Our target is the competence protein ComFB from Alicyclobacillus, or possibly one domain of it, and our binder is an antibody Fv. The changes in binding described here, like the structures, come from a computational model and have not been observed in an experiment.

The target sequence: MLVNVTELLVRHAMSEMEWRRRLPCDCEQCRDDVMALALNQLSPRYVSTDRGEAYVKAQYMNSQLQMDIVRELAVSLQRVANNPRHTGS

The starting design: VH: QVQLQESGPGLVKPSETLSLTCTVSGYSIKFDDELGWIRQPPGKGLEWIGSILGVGVTDYNPSLKTRVTISVDTSKNQFSLKLSSVTAADTAVYYCARLISPFKFFIDEDDDDIDIWGQGTMVTVSS VL: QSALTQPPSASGSPGQSVTISCTGTSSGIGRFDYVSWYQQHPGKAPKLMIYETSKRASGVPDRFSGSKSGNTASLTVSGLQAEDEADYYCSSYAGVLPTVFGGGTKLTVL

Co-folded model of the target and the binder:
């Protein structure tokens, strides 16, 4: 199975963050907007493996990718919080 | 033990820039730490100035945002505050702190540490 | 931006209970369980007492408790002691705004 490890890690980080405190709306559209903004600023990393195995490998990725993900998610949360969209864009 | 210590000039002239440094000891600043500056005018309440993540992302109090810069230097284990164009209204005790962070990456076994605050440093704005 | 409102003062006799309120908005305190309470003695830095609305920080006695109802968070100090005389501040996120502090409440032990 083809898996984008960067997307997998972004989804994991979003599940651990208390991002709802920074958003005016606790909806899937705001969450998807945050992830889309962050992913579009991050390099994809594709691997051909099982999703579970890819997730385990991703947890041992170097600290630079982890730092980049936190940075881009934090910037994206601030942008969405300041200009929330509930439909379209 | 983890300690935060403010340093910088205690007296600043009006219209100049207030500059403070917070030195962290007892651990290394992590990329997902939230590092904040809070002030308290004499006899008044606490005011959050702004915060910075270890990765360098800042967030500022809207009432101060045009005059505030917060930066972090992980190689020196320090973070700093600059407040430009000061007036007498900026006279306060300034605290640095490591705050409970809403941004954590992977598994957190016990990283919900309590806040850690510096002792505070008095900065007086006077001609 | 939204402020957190606290009474300027509160008082109680030793052994009694005192509750300090912190009122915010429905989009801030009303929506989220992220209220902190700080104790500050004169000349000292604030000390975190309660976080996430009701969790006691390490080393804080059980007689300090936190709760929330609607848009109002509450700090309750039971079994009041002389050393509890201090200023108390609540803090929280105010919706899309960054962290804010309440105006503070001076607790006097009579």
């Amino acid at each position: 199975m083809l898996v984008n490890v960067t997307e997998l890690l972004v989804r994991h980080a979003m599940s651990e963050m208390e991002w709802r405190r920074r958003l005016p709306c606790d909806c899937e559209q705001c969450r998807d907007d945050v992830m889309a903004l962050a992913l579009n600023q991050l390099s994809p990393r594709y691997v051909s493996t099982d999703r579970g195995e890819a997730y385990v490998k991703a947890q041992y990725m170097n600290s630079q990718l982890q730092m980049d993900i936190v940075r881009e998610l934090a910037v994206s949360l601030q942008r969405v919080a300041n200009n929330p969209r509930h439909t379209g864009s | 033990q983890v300690q935060l210590q403010e340093s910088g000039p205690g007296l600043v002239k009006p219209s100049e820039t207030l500059s403070l440094t917070c030195t962290v000891s007892g651990y290394s600043i992590k990329f997902d730490d939230e590092l904040g500056w809070i002030r308290q005018p004499p006899g008044k309440g606490l005011e959050w100035i702004g915060s910075i993540l270890g990765v360098g992302v800042t967030d500022y109090n809207p009432s101060l945002k045009t005059r505030v810069t917060i930066s972090v230097d992980t190689s020196k284990n320090q973070f700093s505050l600059k407040l430009s164009s000061v007036t007498a209204a900026d006279t306060a005790v300034y605290y640095c702190a490591r705050l409970i962070s809403p941004f954590k990456f992977f598994i957190d076994e016990d990283d919900d540490d309590i806040d850690i605050w510096g002792q505070g440093t008095m900065v007086t704005v006077s001609s | 931006q939204s402020a957190l409102t606290q009474p300027p003062s509160a008082s109680g006799s030793p052994g009694q209970s005192v509750t300090i309120s912190c009122t915010g908005t429905s989009s801030g305190i009303g929506r989220f369980d992220y209220v902190s309470w700080y104790q500050q003695h004169p000349g000292k830095a604030p000390k975190l007492m309660i976080y996430e609305t009701s969790k006691r920080a390490s080393g804080v006695p059980d007689r300090f408790s936190g709760s929330k109802s609607g848009n109002t968070a509450s700090l309750t100090v039971s079994g009041l002691q002389a050393e509890d005389e201090a200023d108390y501040y609540c803090s929280s996120y105010a919706g899309v705004l960054p962290t804010v502090f309440g105006g503070g409440t001076k607790l006097t032990v009579l």

Numbering runs sequentially along each chain, with no antibody scheme. Binder residues are marked heavy or light.

The antibody sits on a largely helical surface. Heavy Phe31, Val55, Val57, Phe103 and Phe105 lie along the target helix that runs through Gln66, Val70 and Ala74, with heavy Phe106 nearby. The light chain covers the target's Arg20 to Asp26, where heavy Asp59 forms a salt bridge with Arg22. Each variant is compared with the parent sequence, meaning the best design so far.

## Variant 1

We begin in the heavy chain, changing threonine 58 to tryptophan, lysine 104 to glutamine and phenylalanine 105 to tyrosine. The calculation strongly disfavors this. In the parent, heavy Thr58 makes a backbone hydrogen bond to target Gln78, Lys104 grazes target Glu16, and Phe105 rests on target Ala13, Gln66, Ile69 and Val70. A hydroxyl may be hard to bury in that mostly nonpolar patch, but the variant cannot be placed reliably, so this is inference.

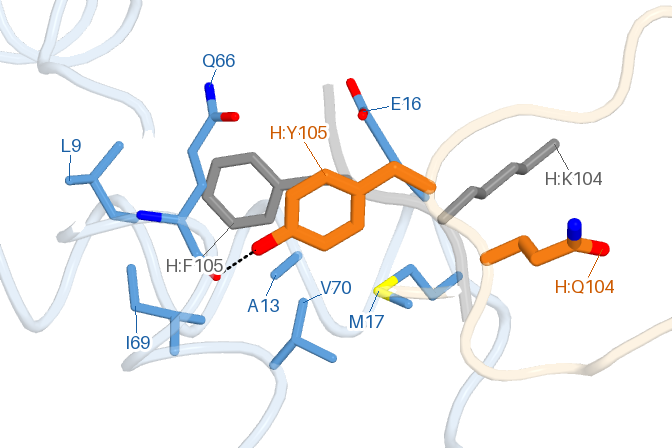
Heavy phenylalanine 105 to tyrosine and lysine 104 to glutamine, with old side chains gray, new ones orange, and target residues such as Glu16, Ile69 and Val70 blue. Throughout, dashed lines are the polar contacts of just the one model drawn; the discussion ignores those that don't recur across predictions.

## Variant 2

Next come heavy phenylalanine 105 to isoleucine, heavy phenylalanine 106 to glycine and light tyrosine 93 to phenylalanine. The set is disfavored. Its position on the target is uncertain, but glycine leaves no side chain where heavy Phe106 meets target His12, Gln59 and Gln66, which is one plausible cost.

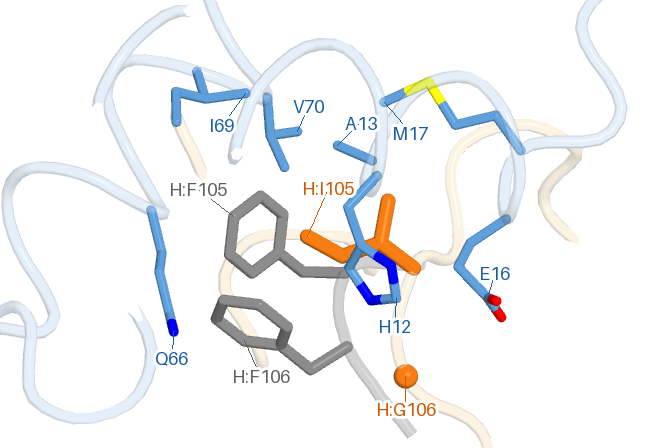
Heavy phenylalanine 105 to isoleucine and phenylalanine 106 to glycine, near target His12, Gln66 and Val70.

## Variant 3

Changing heavy valine 55 to proline and heavy phenylalanine 105 to leucine is strongly disfavored. Heavy Val55 lies against target Met67 and Arg71, and proline could distort its loop, while leucine offers target Ile69 and Val70 a smaller partner. Without a trustworthy model of the complex, we cannot divide the blame.

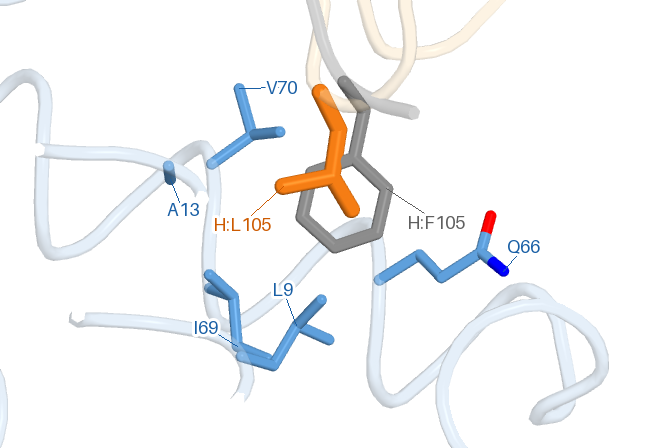
Heavy phenylalanine 105 to leucine, near target Gln66, Ile69 and Val70.

## Variant 4

Here we change heavy leucine 53 to phenylalanine, heavy aspartate 59 to phenylalanine and light arginine 31 to leucine. The result is heavily disfavored, with no dependable placement. Heavy Leu53 only skims the target, but the other replacements lack the chemistry for the parent's polar links: the salt bridge to target Arg22, and the hydrogen bond from light Arg31 to the backbone of target Pro24.

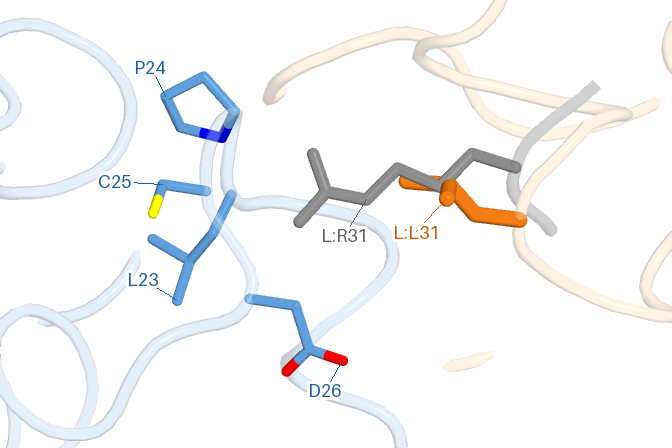
Light arginine 31 to leucine, overlaid on the parent's pose near target Pro24, Cys25 and Asp26.

## Variant 5

Take heavy phenylalanine 31 to leucine, heavy threonine 58 to isoleucine and light valine 96 to asparagine. The calculation disfavors them by a wide margin and leaves the arrangement unresolved. Heavy Phe31 covers target Gln66, Met67 and Val70, while light Val96 touches target Pro24 and Ala81, so a smaller group at one site and a polar one at the other may weaken the packing.

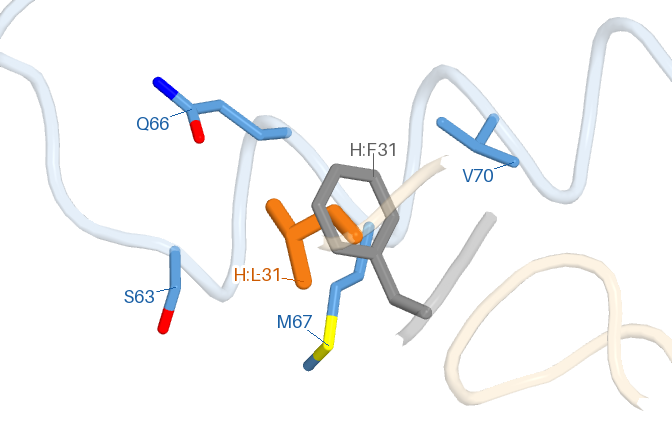
Heavy phenylalanine 31 to leucine, beside target Gln66, Met67 and Val70.

## Variant 6

Now heavy phenylalanine 31 goes to threonine and heavy aspartate 59 to leucine. This pair is strongly disfavored. The new contacts are unknown, but threonine probably covers little of target Met67 and Val70, and leucine has no charge to offer target Arg22.

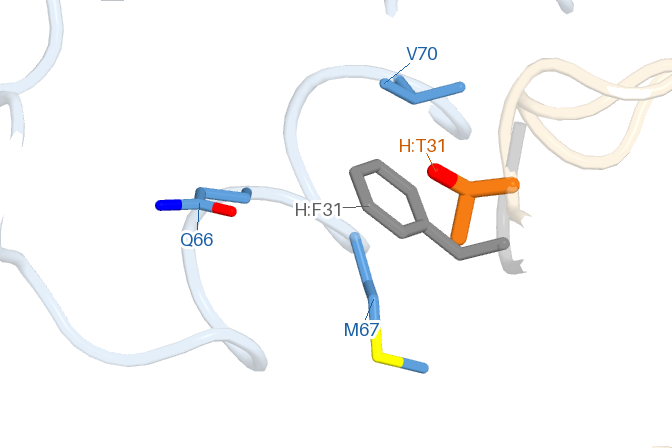
Heavy phenylalanine 31 to threonine, overlaid on the parent's pose near target Gln66, Met67 and Val70.

## Variant 7

In the light chain, we change phenylalanine 32 to leucine and valine 96 to threonine. The calculation is essentially indifferent, and the parent stays. Light Leu32 gives up the ring's contacts with target Arg20 and Arg21, while Thr96 keeps target Ala81 and trades Pro24 for Gln78. Light Arg31 loses its hydrogen bond, but target Arg21 gains a salt bridge from light Glu52 and a hydrogen bond to its backbone from light Tyr34. The gains and losses seem to cancel.

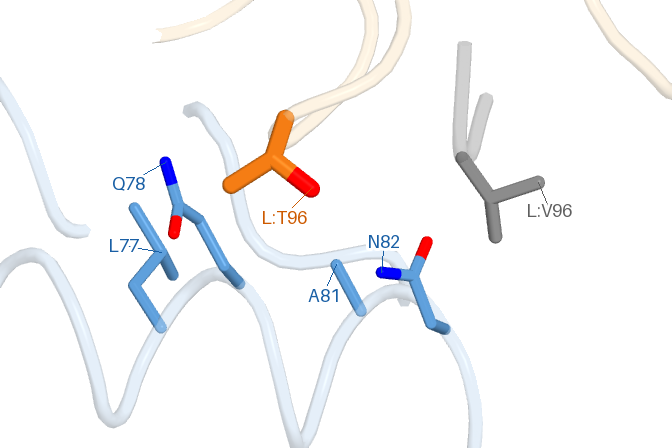
Light valine 96 to threonine, with the parent overlaid on the new pose near target Gln78 and Ala81.

## Variant 8

Three heavy changes follow: valine 55 to aspartate, lysine 104 to asparagine and phenylalanine 106 to asparagine. They are sharply disfavored, and no clear binding mode emerges. Aspartate might seem a good partner for target Arg71, but heavy Val55 also touches target Met67, where a charge could be costly. Losing the ring of heavy Phe106 may matter too.

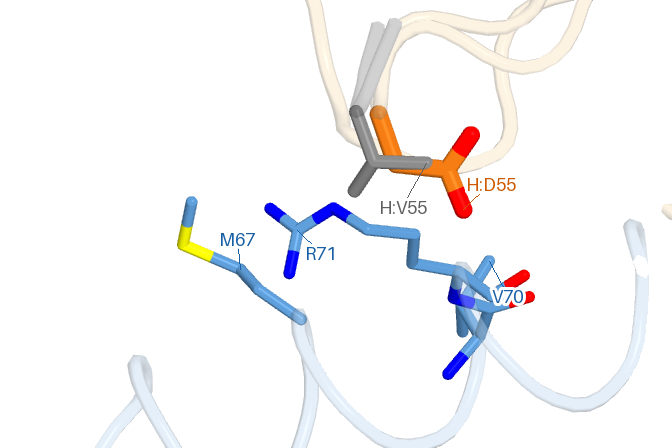
Heavy valine 55 to aspartate, overlaid on the parent's pose near target Met67 and Arg71.

## Variant 9

What about heavy phenylalanine 31 to glutamate, heavy valine 57 to isoleucine and light phenylalanine 32 to histidine? The calculation strongly disfavors them and cannot seat the antibody with certainty. Glutamate would bring a charge to target Met67 and Val70, and isoleucine might crowd the spot where heavy Val57 meets target Arg71, Ala74 and Val75.

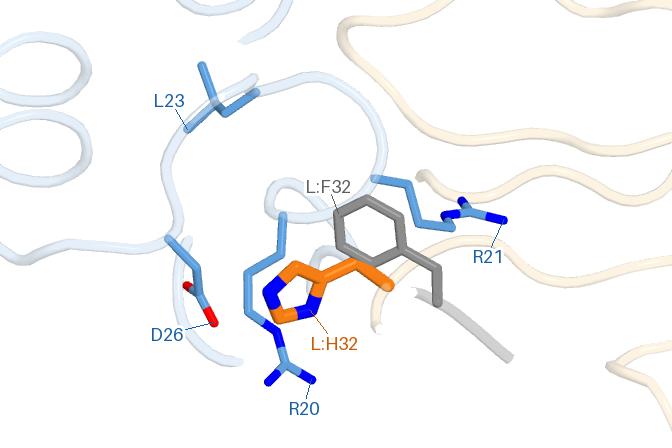
Light phenylalanine 32 to histidine, overlaid on the parent's pose near target Arg20 and Arg21.

## Variant 10

Heavy phenylalanine 106 to leucine, together with light arginine 31 to leucine, is strongly disfavored. The geometry is again uncertain. Leucine may not span target His12, Gln59 and Gln66 as the heavy-chain ring does, and in the light chain its side chain cannot hydrogen-bond to target Pro24.

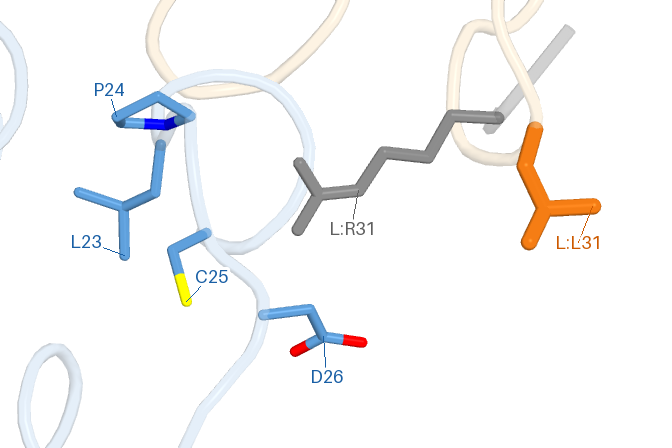
Light arginine 31 to leucine, superposed on the parent's pose beside target Leu23 through Asp26.

## Variant 11

We now change heavy proline 102 to valine, heavy phenylalanine 105 to leucine and light tyrosine 93 to glutamate. The calculation strongly favors this variant, and it becomes the parent sequence.

Light Tyr93 simply leans on target Arg22, whereas glutamate forms salt bridges with both Arg21 and Arg22, a natural match for adjacent positive charges. Heavy Pro102 scarcely reaches the target, whereas valine presses against target Glu18 and Arg21. Heavy Leu105 lets go of target Ala13 but keeps Gln66, Ile69 and Val70.

The neighbors adjust too. Heavy Lys104 gains a backbone hydrogen bond to target Trp19, and heavy Phe106 reaches target Tyr55 and Ala58, although some contacts go, including heavy Phe103 with target Leu77. No single change can take the credit. Notice that the same leucine appears in variant 3, so its company evidently matters.

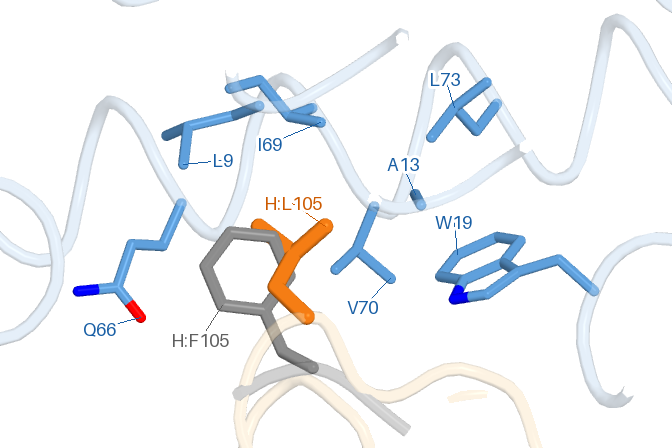
Heavy phenylalanine 105 to leucine, among target Trp19, Gln66, Ile69 and Val70.

## Variant 12

On this new parent, we try heavy valine 57 to tyrosine, heavy phenylalanine 106 to tyrosine and light arginine 31 to lysine. The combination is heavily disfavored and has no reliable placement. Light Arg31 hardly engages the target in this parent, so suspicion falls on the tyrosines. One adds bulk near target Ala74 and Val75, and the other brings a hydroxyl to the site formed by target Leu9, Tyr55, Ala58, Gln59 and Gln66.

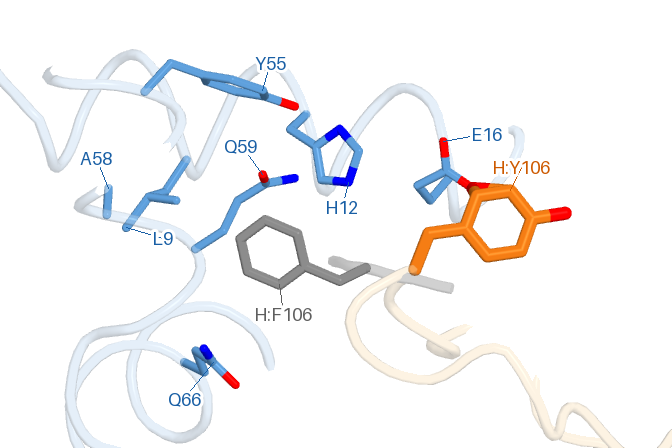
Heavy phenylalanine 106 to tyrosine, near target Leu9, Tyr55 and Ala58.

## Variant 13

This variant changes heavy leucine 105 to isoleucine, heavy phenylalanine 106 to tyrosine and light phenylalanine 32 to leucine. It is strongly disfavored, and here we can see what is lost. Heavy Tyr106 and light Leu32 make no lasting contact with the target. Heavy Ile105 keeps target Val70 and gains Ala13, but releases Gln66 and Ile69. Heavy Phe103 and Lys104 both leave target Trp19, suggesting that the whole loop sits differently.

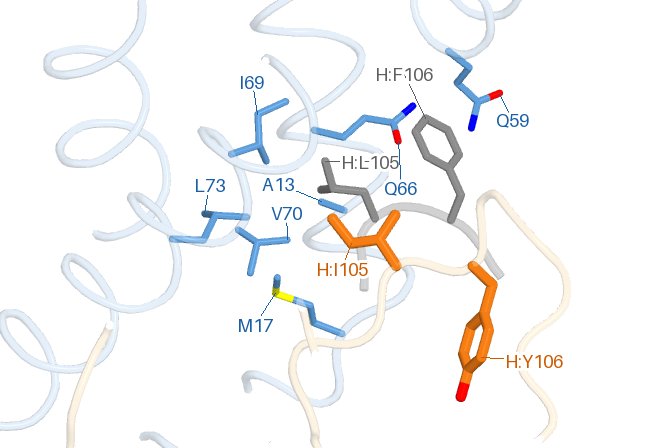
Heavy leucine 105 to isoleucine and phenylalanine 106 to tyrosine, near target Ala13, Gln66 and Val70.

## Variant 14

Consider heavy valine 102 to leucine, heavy phenylalanine 106 to lysine and light phenylalanine 32 to tyrosine. The calculation disfavors them by a large margin. Light Tyr32 does gain a hydrogen bond to target Asp26. But heavy Lys106 abandons the ring's site for target Glu16, heavy Leu102 exchanges target Glu18 and Arg21 for Arg22, and the hold on target Trp19 disappears. Those losses appear to outweigh the new bond.

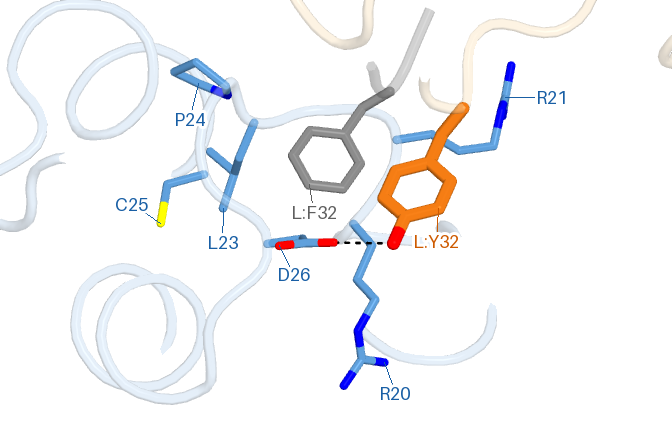
Light phenylalanine 32 to tyrosine, near target Arg20, Pro24 and Asp26.

## Variant 15

With heavy phenylalanine 106 to isoleucine and light glycine 95 to aspartate, the variant is strongly disfavored. The modelled complex is too uncertain to read. Isoleucine may fill the site at target Leu9 and Tyr55 poorly. And although light Gly95 borders target Arg21 and Arg22, there may be no room for an acid there.

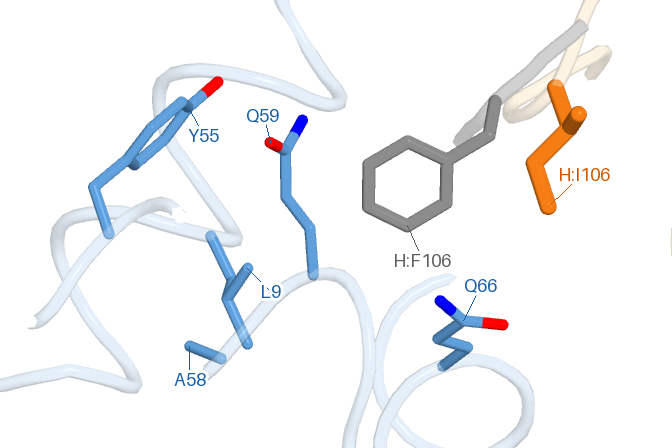
Heavy phenylalanine 106 to isoleucine, near target Leu9, Tyr55 and Gln59.

## Variant 16

We enlarge two heavy residues, phenylalanine 31 to tryptophan and valine 55 to tyrosine. The pair is sharply disfavored. Both parent residues touch target Met67, so larger rings might compete for space, though there is no dependable structure to confirm it.

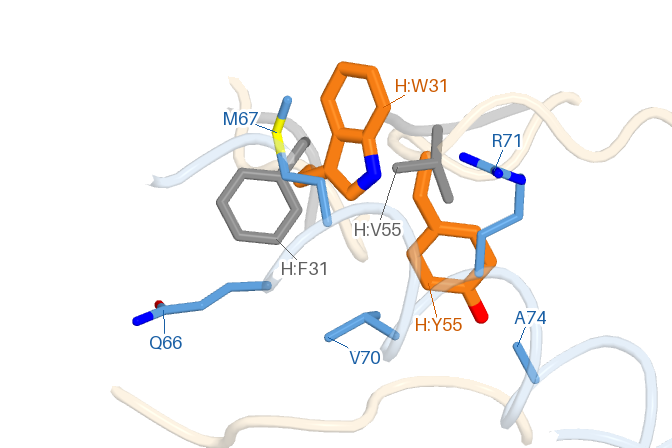
Heavy valine 55 to tyrosine and phenylalanine 31 to tryptophan, near target Met67, Val70 and Arg71.

## Variant 17

Heavy valine 102 to leucine returns, now with light glycine 95 to valine. The calculation strongly disfavors the pair. The antibody shifts on the target, heavy Leu102 again swaps target Glu18 and Arg21 for Arg22, and light Val95 finds no stable partner. Heavy Glu34 loses its salt bridge to target Arg22, and heavy Phe103 leaves target Trp19. Extra bulk at either position could be responsible.

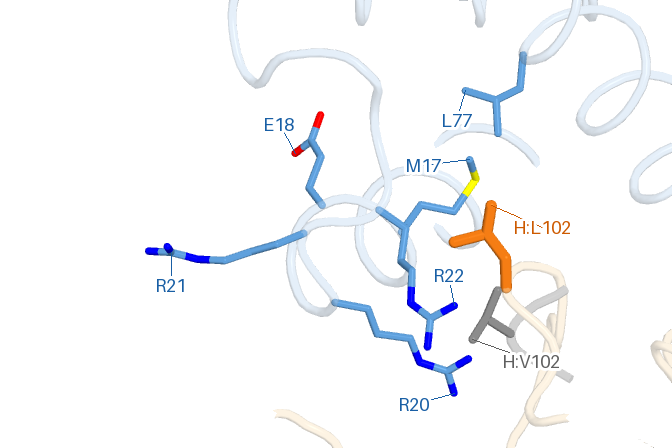
Heavy valine 102 to leucine, near target Glu18, Arg21 and Arg22.

## Variant 18

Here the changes are heavy aspartate 59 to glutamate and light proline 98 to tryptophan. This variant is favored, and it becomes the parent sequence. Heavy position 59 is marginal before and after, with glutamate just brushing target Gln78, and light position 98 has no persistent target contact in either form. Light Val96 trades target Ala81 for Leu77, while heavy Phe103 loses target Arg22 and Ala74. These contacts do not explain the gain.

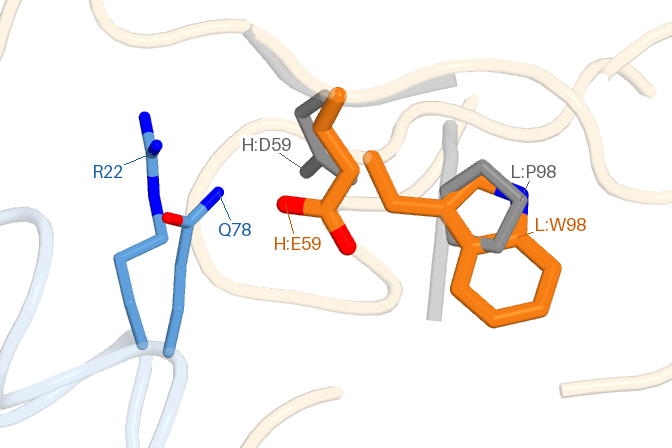
Heavy aspartate 59 to glutamate and light proline 98 to tryptophan, with target Arg22 and Gln78.

## The design and its target

The best design is variant 18, which the calculation strongly favors over the start and models with a confident interface. It carries heavy Glu59, Val102 and Leu105, and light Glu93 and Trp98.

Its sequence: VH: QVQLQESGPGLVKPSETLSLTCTVSGYSIKFDDELGWIRQPPGKGLEWIGSILGVGVTEYNPSLKTRVTISVDTSKNQFSLKLSSVTAADTAVYYCARLISVFKLFIDEDDDDIDIWGQGTMVTVSS VL: QSALTQPPSASGSPGQSVTISCTGTSSGIGRFDYVSWYQQHPGKAPKLMIYETSKRASGVPDRFSGSKSGNTASLTVSGLQAEDEADYYCSSEAGVLWTVFGGGTKLTVL

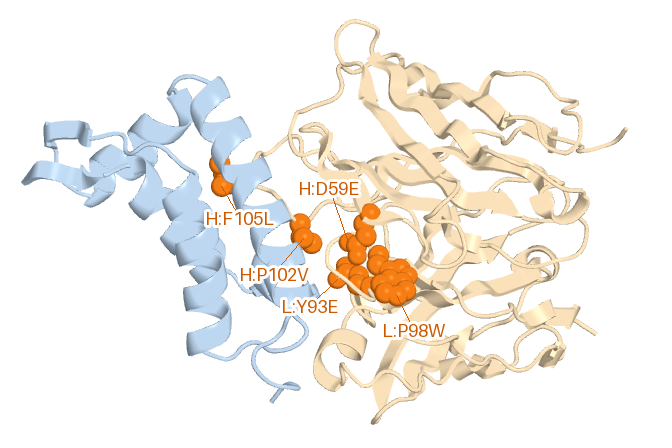
The whole complex, with the target pale blue, the binder pale orange and side chains that differ from the start as orange spheres.

So what does ComFB want? Along the target helix from Gln66 to Val75, the predictions favor nonpolar side chains of matched size: heavy Phe31, Val55, Val57 and Leu105. They favor phenylalanine at heavy 106, against target Leu9, Tyr55 and Ala58. Every variant replacing heavy 31, 55, 57 or 106 is disfavored, though always alongside other changes.

At target Arg21 and Arg22, the predictions favor acids, with salt bridges from light Glu93, light Glu52 and heavy Glu34. Beside them, the preferred design has a compact valine at heavy 102 and keeps glycine at light 95, while heavy Phe103 and the backbone of Lys104 hold target Trp19.

For predicted binding, then, avoid charges, hydroxyls and oversized rings at the nonpolar sites, avoid added bulk beside the target's arginine pair, and be wary of any change that pulls the heavy CDR3 loop away from target Trp19.